Researcher: The target is fumarase D from Erwinia billingiae, possibly just one domain of it, and the binder is a 94-residue minibinder.

Target sequence: MYLDEEKSRVIACEIGYAVLMLLKKGEPVSQENISFLLENKRTEVDDVLHKLLLKGTAQLIRNGFED

Starting binder: SLTIPELKAIKKELDGLLDIIIMRYKKLEAKAGPRPKGAVKKALAELKEVFNIQFKLQDQADAAIKAGDKKLVQAILAKMRANIRTGQRILAQH

Structure prediction before any mutation:
């Protein structure tokens, strides 16, 4: 995954919102739950670049940084 | 014949190349402003189509990998690579 400072900030924000949603719903904060929320959010956004970012973020949570 | 881990590695490489194309798209978009002209306007629209196509192909490849269907994965990765080359070609002109 190619990262710059701006992309990293957006990724961190999306992860943070997913964590807050899980806490609000009383669900476990886990890699699986965070990644599922991020993948499901793709249906709520119109911009394809945002959809791609959400998919990439979900994969990052599931698989980690694989360098 | 490639293994599933090897096919996943190829997909990861293509996903990384897409990230670079997106970065260059955003720079071109910012440089062009809110009302891009002629060839740049066309290039930005064509790149958006590249992204739409690649987004669908990524989901299809992930599903095929999960299913263990190596032949289908290879076919989808070939389409992904061709789509990446299209994006790179558009950017090389701008």

What does the site look like?

Modeller: The target's helices contribute nonpolar V48, L49, L52 and L53, along with E6, K7, R42, K51, K55 and Q59. Its loops add M1 through D4, D47, E66 and D67. Every structure and outcome here is computed, not measured. Each round edits the working design, the best so far, and the edits are dropped unless I say they stay.

Researcher: Relative to the starting binder, would D15H + F55R be expected to raise or lower binding?

Modeller: Lower it sharply, most likely. Binder D15, in helix 1, has no steady contact, and F55, in helix 2, only grazes target R42. The variant cannot be placed reliably, so repulsion between the new arginine and target R42 is only a guess.

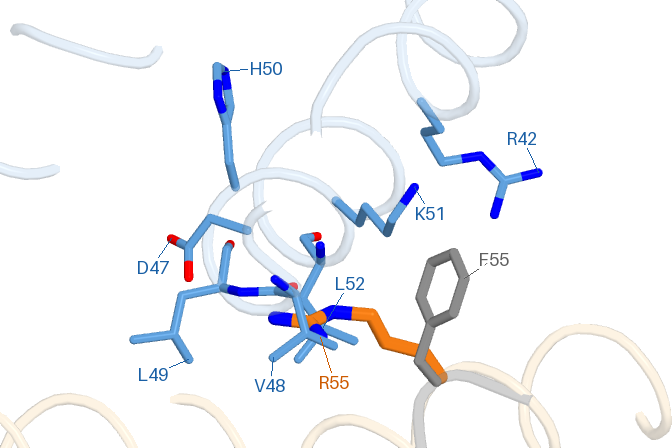
F55R overlaid on the earlier pose, with the old side chain gray, the new one orange, and target residues including R42, V48 and L52 blue. Only one of the repeated predictions is pictured each time, with dashes for its possible hydrogen bonds; the text goes by what most predictions agree on, which may be fewer bonds.

Researcher: What does K12R + D19L do to affinity?

Modeller: It lowers predicted affinity greatly. Neither helix 1 position has a steady partner beforehand, and the variant's placement is uncertain, so contacts don't explain the loss.

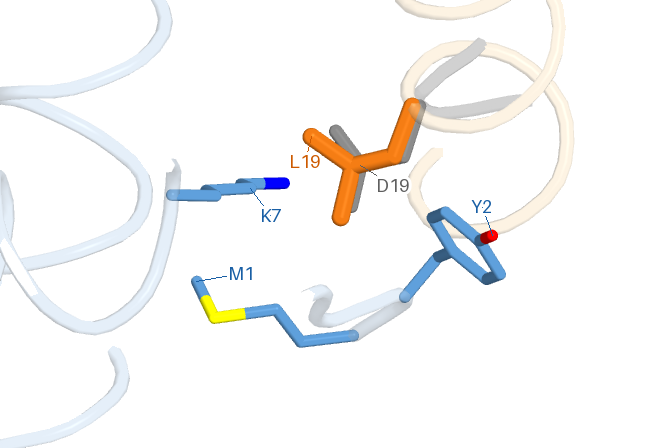
D19L overlaid on the earlier pose, with target M1, Y2 and K7.

Researcher: Any binding penalty from I20R + K48H?

Modeller: Yes, a large predicted one. Binder I20 in helix 1 and K48 in helix 2 start without steady contacts, and no reliable arrangement emerges afterward. The cause is unclear.

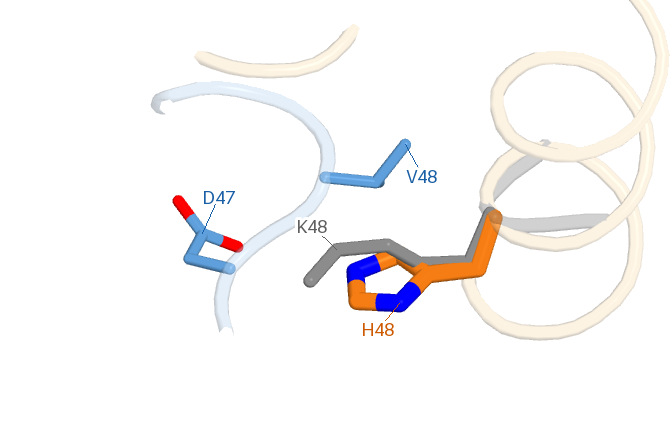
K48H overlaid on the earlier pose, with target D47 and V48.

Researcher: Rank L2P + F55L against the working design: which binds more strongly?

Modeller: The variant, by a wide predicted margin, so it becomes the working design. Where binder F55 only brushes target R42, L55 nestles against target V48, K51 and L52. Binder K48 also gains contact with target V48. Leucine plausibly fits this largely nonpolar patch better than a rigid ring. Binder position 2, in a loop, has no steady contact either way, though the proline may still contribute.

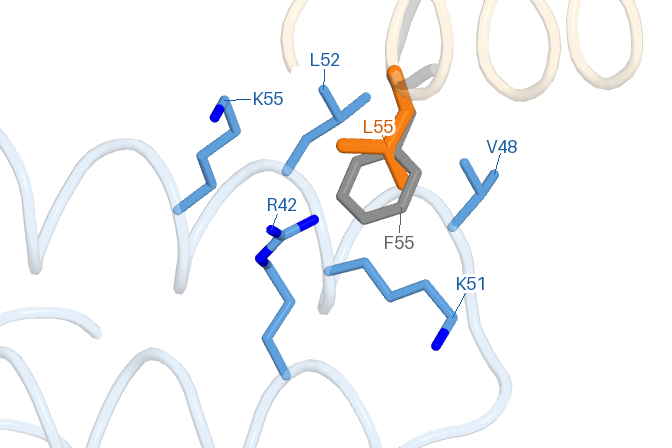
F55L with target R42, V48, K51, L52 and K55.

Researcher: Would F51L + L55M be expected to raise or lower binding?

Modeller: Lower it substantially, most likely. Binder F51, in helix 2, covers target V48 and L49, whereas leucine reaches only V48. Binder M55 keeps the partners of L55. That suggests the lost ring matters, although methionine's flexibility could also cost something.

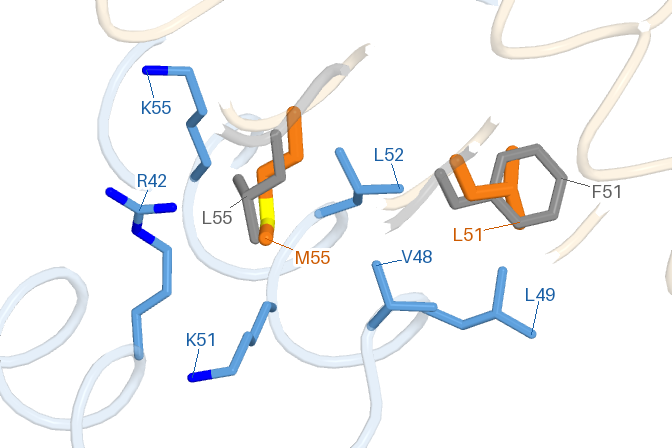
F51L + L55M with target V48, L49, K51 and L52.

Researcher: What does D19N + D59E do to affinity?

Modeller: It lowers it, in the prediction. Binder D19 now has a salt bridge to target K7, which neutral asparagine reduces to a hydrogen bond. In helix 2, binder D59 pairs with target R42 and K55, while the longer glutamate keeps only R42. Both charge and reach may matter.

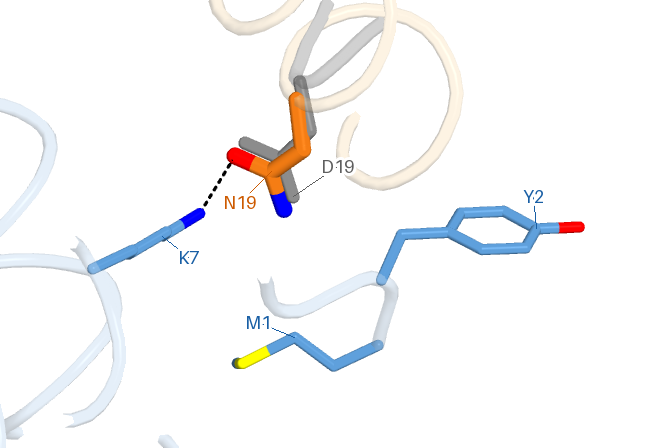
D19N with target M1, Y2 and K7.

Researcher: Any binding penalty from D19R + K48H?

Modeller: Yes, a heavy one is predicted. Arginine puts a positive charge beside target K7, replacing attraction with likely repulsion. Binder H48 still touches target V48 but lacks the lysine's salt bridge to target D47.

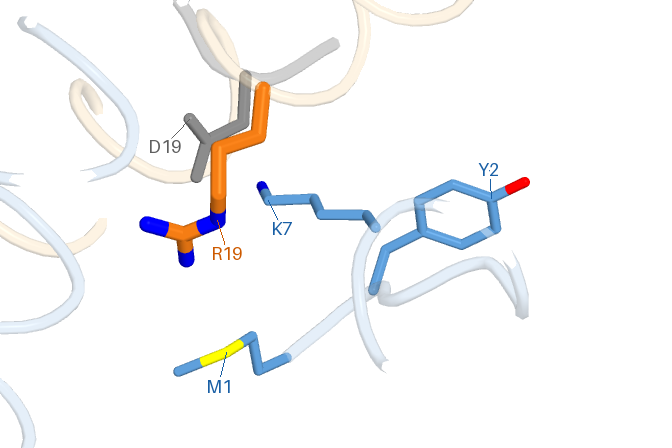
D19R with target M1, Y2 and K7.

Researcher: Which binds more strongly, K41A + D59A or the working design?

Modeller: The working design is predicted to be far stronger. Alanine at binder position 59 gives up the bridges to target R42 and K55 and merely skims the latter. Binder position 41, in helix 2, has no steady contact either way, making the missing acid the likelier cause.

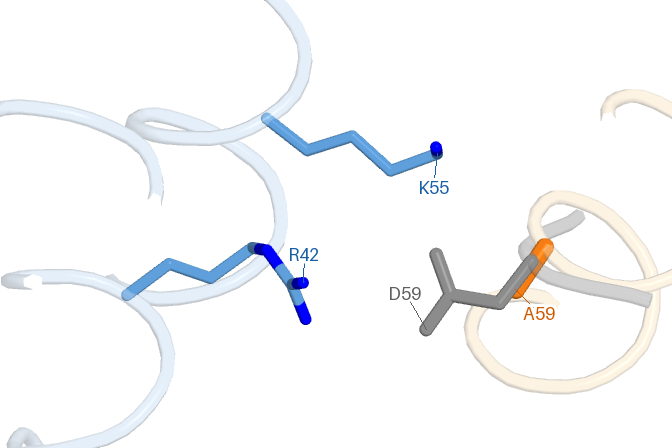
D59A with target R42 and K55.

Researcher: Should we expect F51V + L55F to raise or lower binding?

Modeller: Lower it greatly, most likely. Valine loses target L49, and phenylalanine loses target V48. The binder also shifts, separating its L18, D19 and M23 from target L52, K7 and Y2, respectively. A poor fit on helix 2 seems able to disturb helix 1.

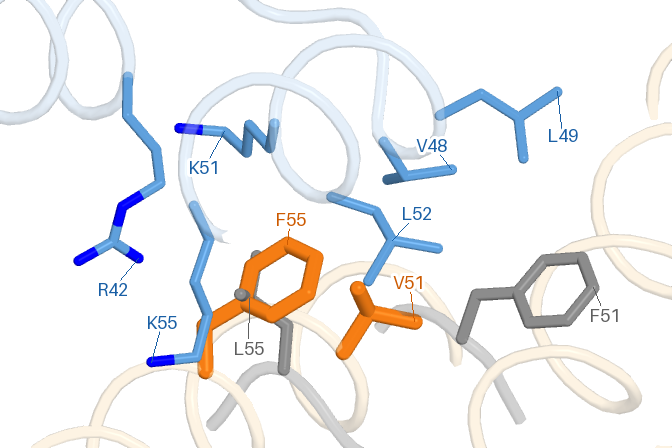
F51V + L55F with target V48, L49, K51 and L52.

Researcher: What does D19T + F51Y do to affinity?

Modeller: Computed affinity falls steeply, and no dependable pose remains. Threonine removes the charge that pairs with target K7, while tyrosine adds a hydroxyl to the ring lying against nonpolar target V48 and L49. Either could be responsible.

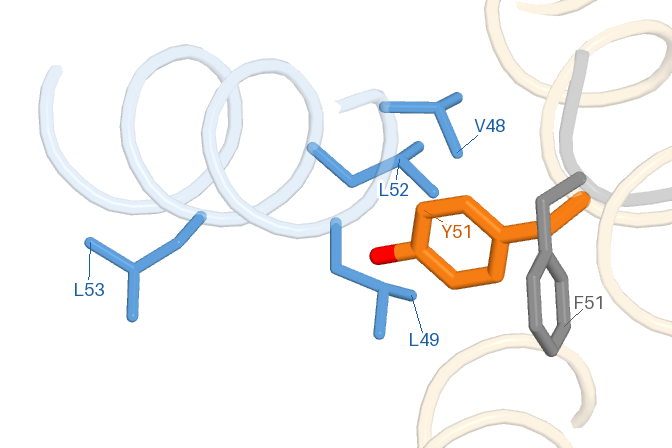
F51Y overlaid on the earlier pose, with target V48, L49, L52 and L53.

Researcher: Any binding penalty from I22W + Q58M?

Modeller: None; it's a predicted bonus, and both edits join the working design. Binder I22, in helix 1, touches only target L49. Tryptophan spreads across target K7, L49, L52 and L53 and hydrogen-bonds to the L49 backbone, as its ring NH allows. In helix 2, binder M58 keeps glutamine's contact with target K55 and adds L52. Binder M23 gains target L3, D4 and K7, though binder K48 leaves target V48. Fuller burial of the leucine patch probably helps, but the two edits can't be credited separately.

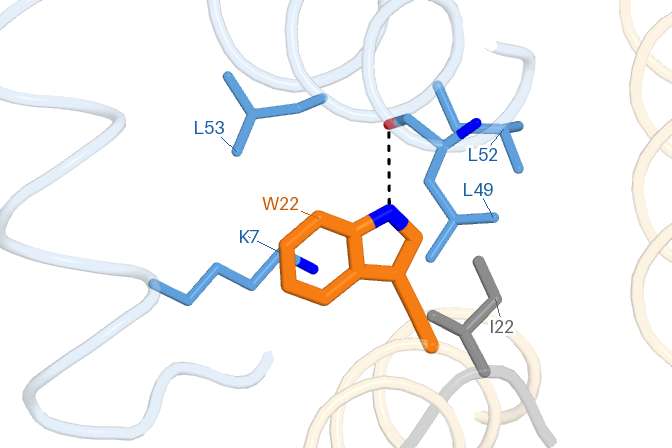
I22W with target K7, L49, L52 and L53.

Researcher: How does I20V + F51I rank against that working design?

Modeller: Far below it in modelled binding. The shorter valine loses binder I20's contact with target Y2. Binder F51 spans target V48, L49 and L52, but isoleucine retains only V48. Binder M23 also loses its newly gained contacts. Both replacements appear to lack reach.

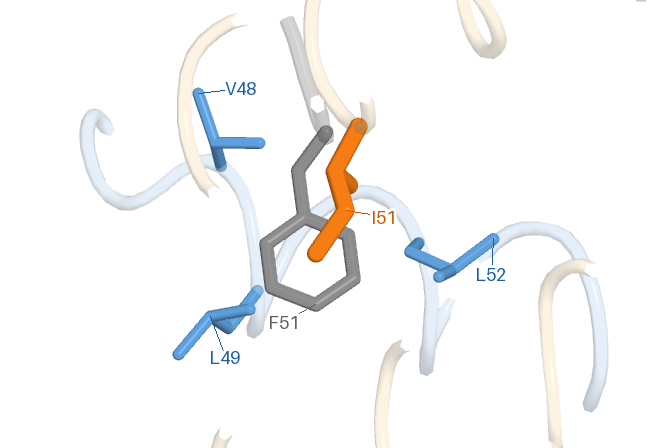
F51I with target V48, L49 and L52.

Researcher: Would L55N + D59L be expected to raise or lower binding?

Modeller: Lower it severely, most likely. The variant has no trustworthy placement, but the chemistry looks mismatched: a polar amide replaces the leucine against target V48 and L52, and a hydrocarbon replaces the acid paired with target R42 and K55.

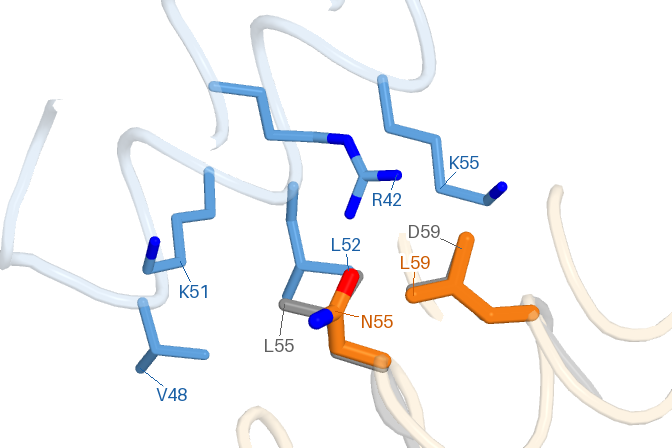
L55N + D59L overlaid on the earlier pose, with target R42, V48, L52 and K55.

Researcher: What does K12H + Y25Q do to affinity?

Modeller: It cuts predicted affinity sharply. Binder K12 now hydrogen-bonds to the backbone of target E66 and pairs with D67. Histidine still bonds to E66 but loses the salt bridge. In helix 1, binder Y25 rests on target L49, which glutamine scarcely reaches. Binder W22 loses its hydrogen bond too, and binder M23 loses target L3 and K7. New bridges from binder K26 to target D4 and E6 evidently don't compensate.

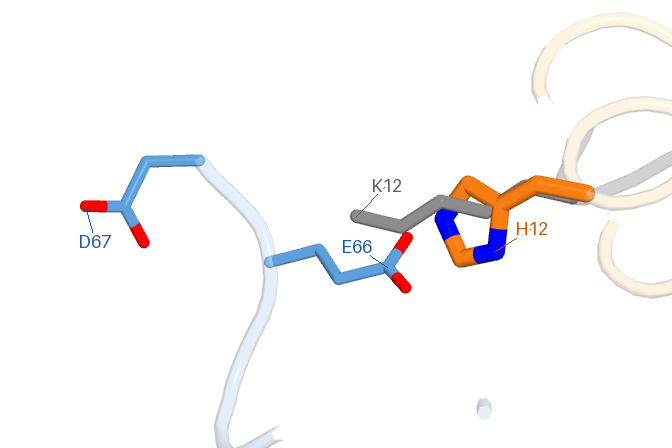
K12H with target E66 and D67.

Researcher: Any binding penalty from K27L + L55V?

Modeller: Yes, a large computed penalty. Binder position 27, in helix 1, gives up only a faint contact with target D4. Valine keeps target L52 but loses V48 and K51, perhaps because it is too short. Binder K12's backbone bond to target E66 also goes, as do binder D19's bridge to target K7 and binder I20's contact with target Y2.

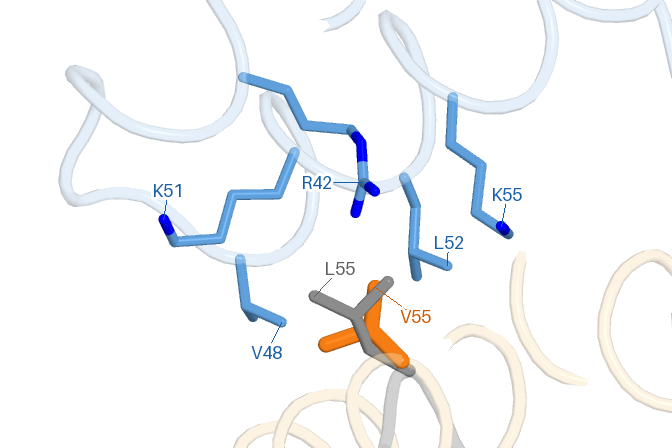
L55V with target V48, K51 and L52.

Researcher: Rank W22F + D59Q against the working design.

Modeller: The working design is expected to bind much more strongly. Phenylalanine keeps target L49 and L52 but loses K7, L53 and the hydrogen bond. Glutamine forms neither of the aspartate's bridges. Binder D19 switches to target K55, losing its bonds to target K7 and Y2, and binder K12 loses its backbone bond. Similar-looking side chains seem insufficient here.

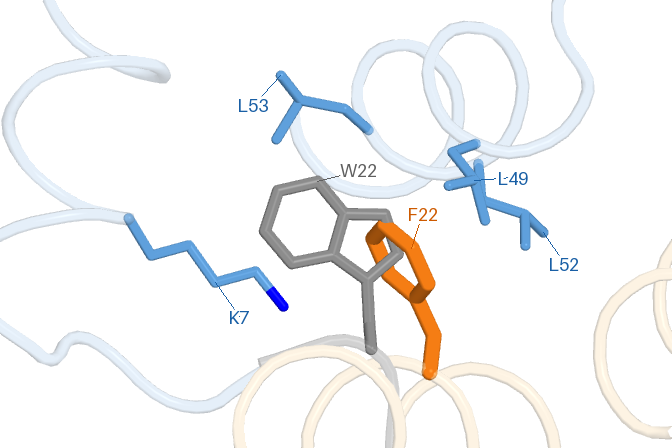
W22F with target K7, L49, L52 and L53.

Researcher: Would you expect I20H + D62A to raise or lower binding?

Modeller: Lower it a lot, most likely. Histidine still lies against target Y2, although binder D19 loses its bond to that residue's backbone. In helix 2, alanine removes binder D62's salt bridge to target K55. Either polar loss could matter.

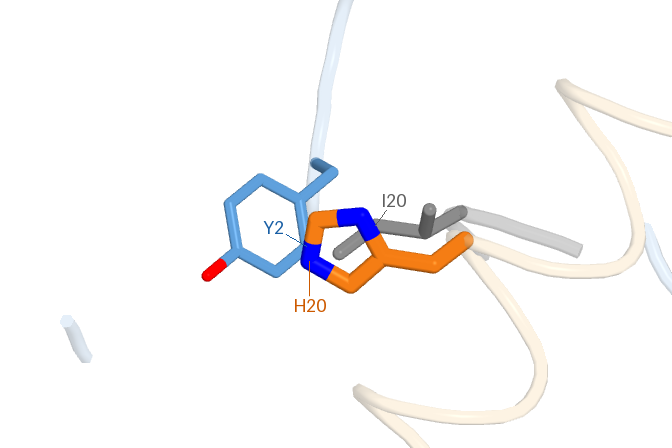
I20H with target Y2.

Researcher: What does L18F + Y25L do to affinity?

Modeller: Modelled affinity drops greatly, and the pose becomes uncertain. Beforehand, binder L18 in helix 1 meets target L52, and binder Y25 meets target L49. Crowding at the first and lost coverage at the second are possible explanations.

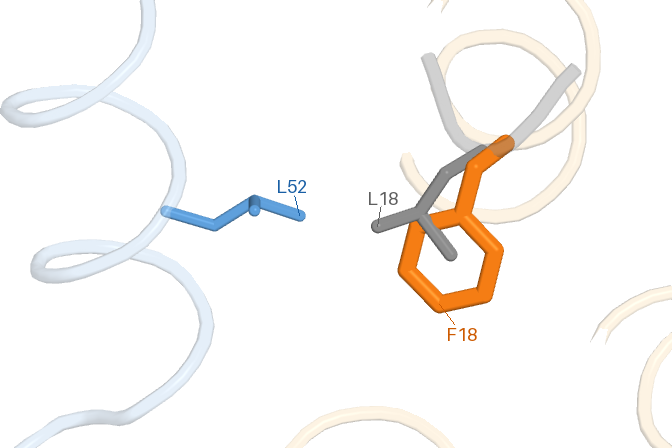
L18F overlaid on the earlier pose, with target L52.

Researcher: Any binding penalty from W22L + M23E?

Modeller: Yes, a penalty is predicted. Leucine shrinks the tryptophan's footprint to target L49 alone, with no hydrogen bond. Binder M23, in helix 1, lies across target Y2, L3, D4 and K7, whereas glutamate brings a probably repulsive charge near D4. Binder I20 also loses target Y2.

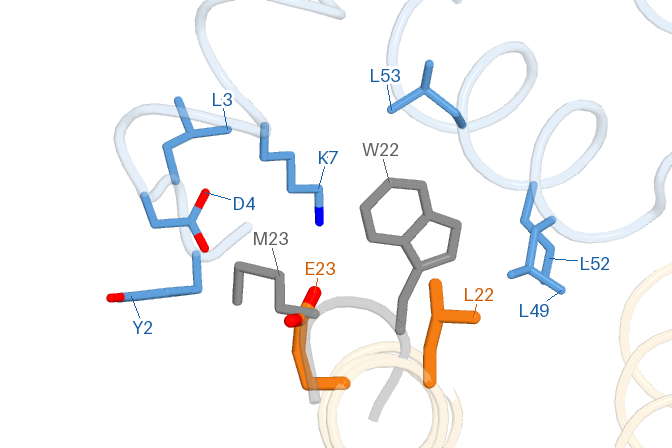
W22L + M23E with target Y2, D4, K7, L49 and L52.

Researcher: Which design is best overall?

Modeller: The one carrying L2P + I22W + F55L + Q58M, which has a confidently modelled interface and is predicted to bind far better than the start.

Final binder: SPTIPELKAIKKELDGLLDIIWMRYKKLEAKAGPRPKGAVKKALAELKEVFNIQLKLMDQADAAIKAGDKKLVQAILAKMRANIRTGQRILAQH

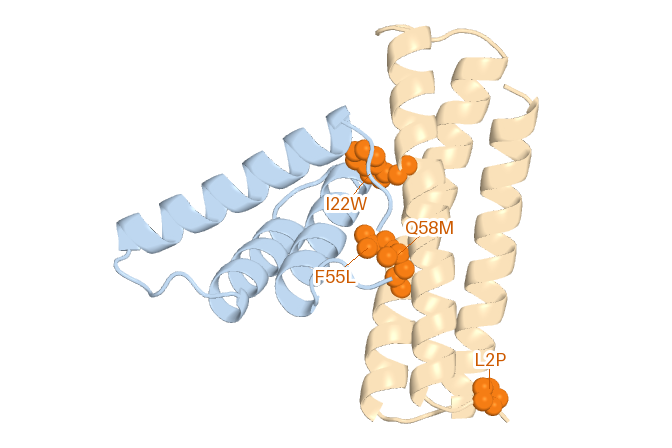
The final complex, with the target pale blue, the binder pale orange, and side chains that differ from the start as orange spheres.

Researcher: What does this target want from a binder?

Modeller: The edits come in pairs, so preferences at single positions are inferences. The predictions favor close nonpolar coverage of target V48, L49, L52 and L53. On the binder, that means large aromatics at W22, Y25 and F51, leucines at 18 and 55, and methionine at 58, with I20 and M23 covering the target's N-terminal segment.

Around that core, they favor complementary charges: binder D19 with target K7, binder D59 with target R42 and K55, binder D62 with target K55, and binder K12 and K48 with target D67 and D47, respectively. They disfavor neutralizing those acids, placing like charges near target K7 or D4, shrinking the binder's aromatics, or exchanging its L55 for something shorter, bulkier or polar.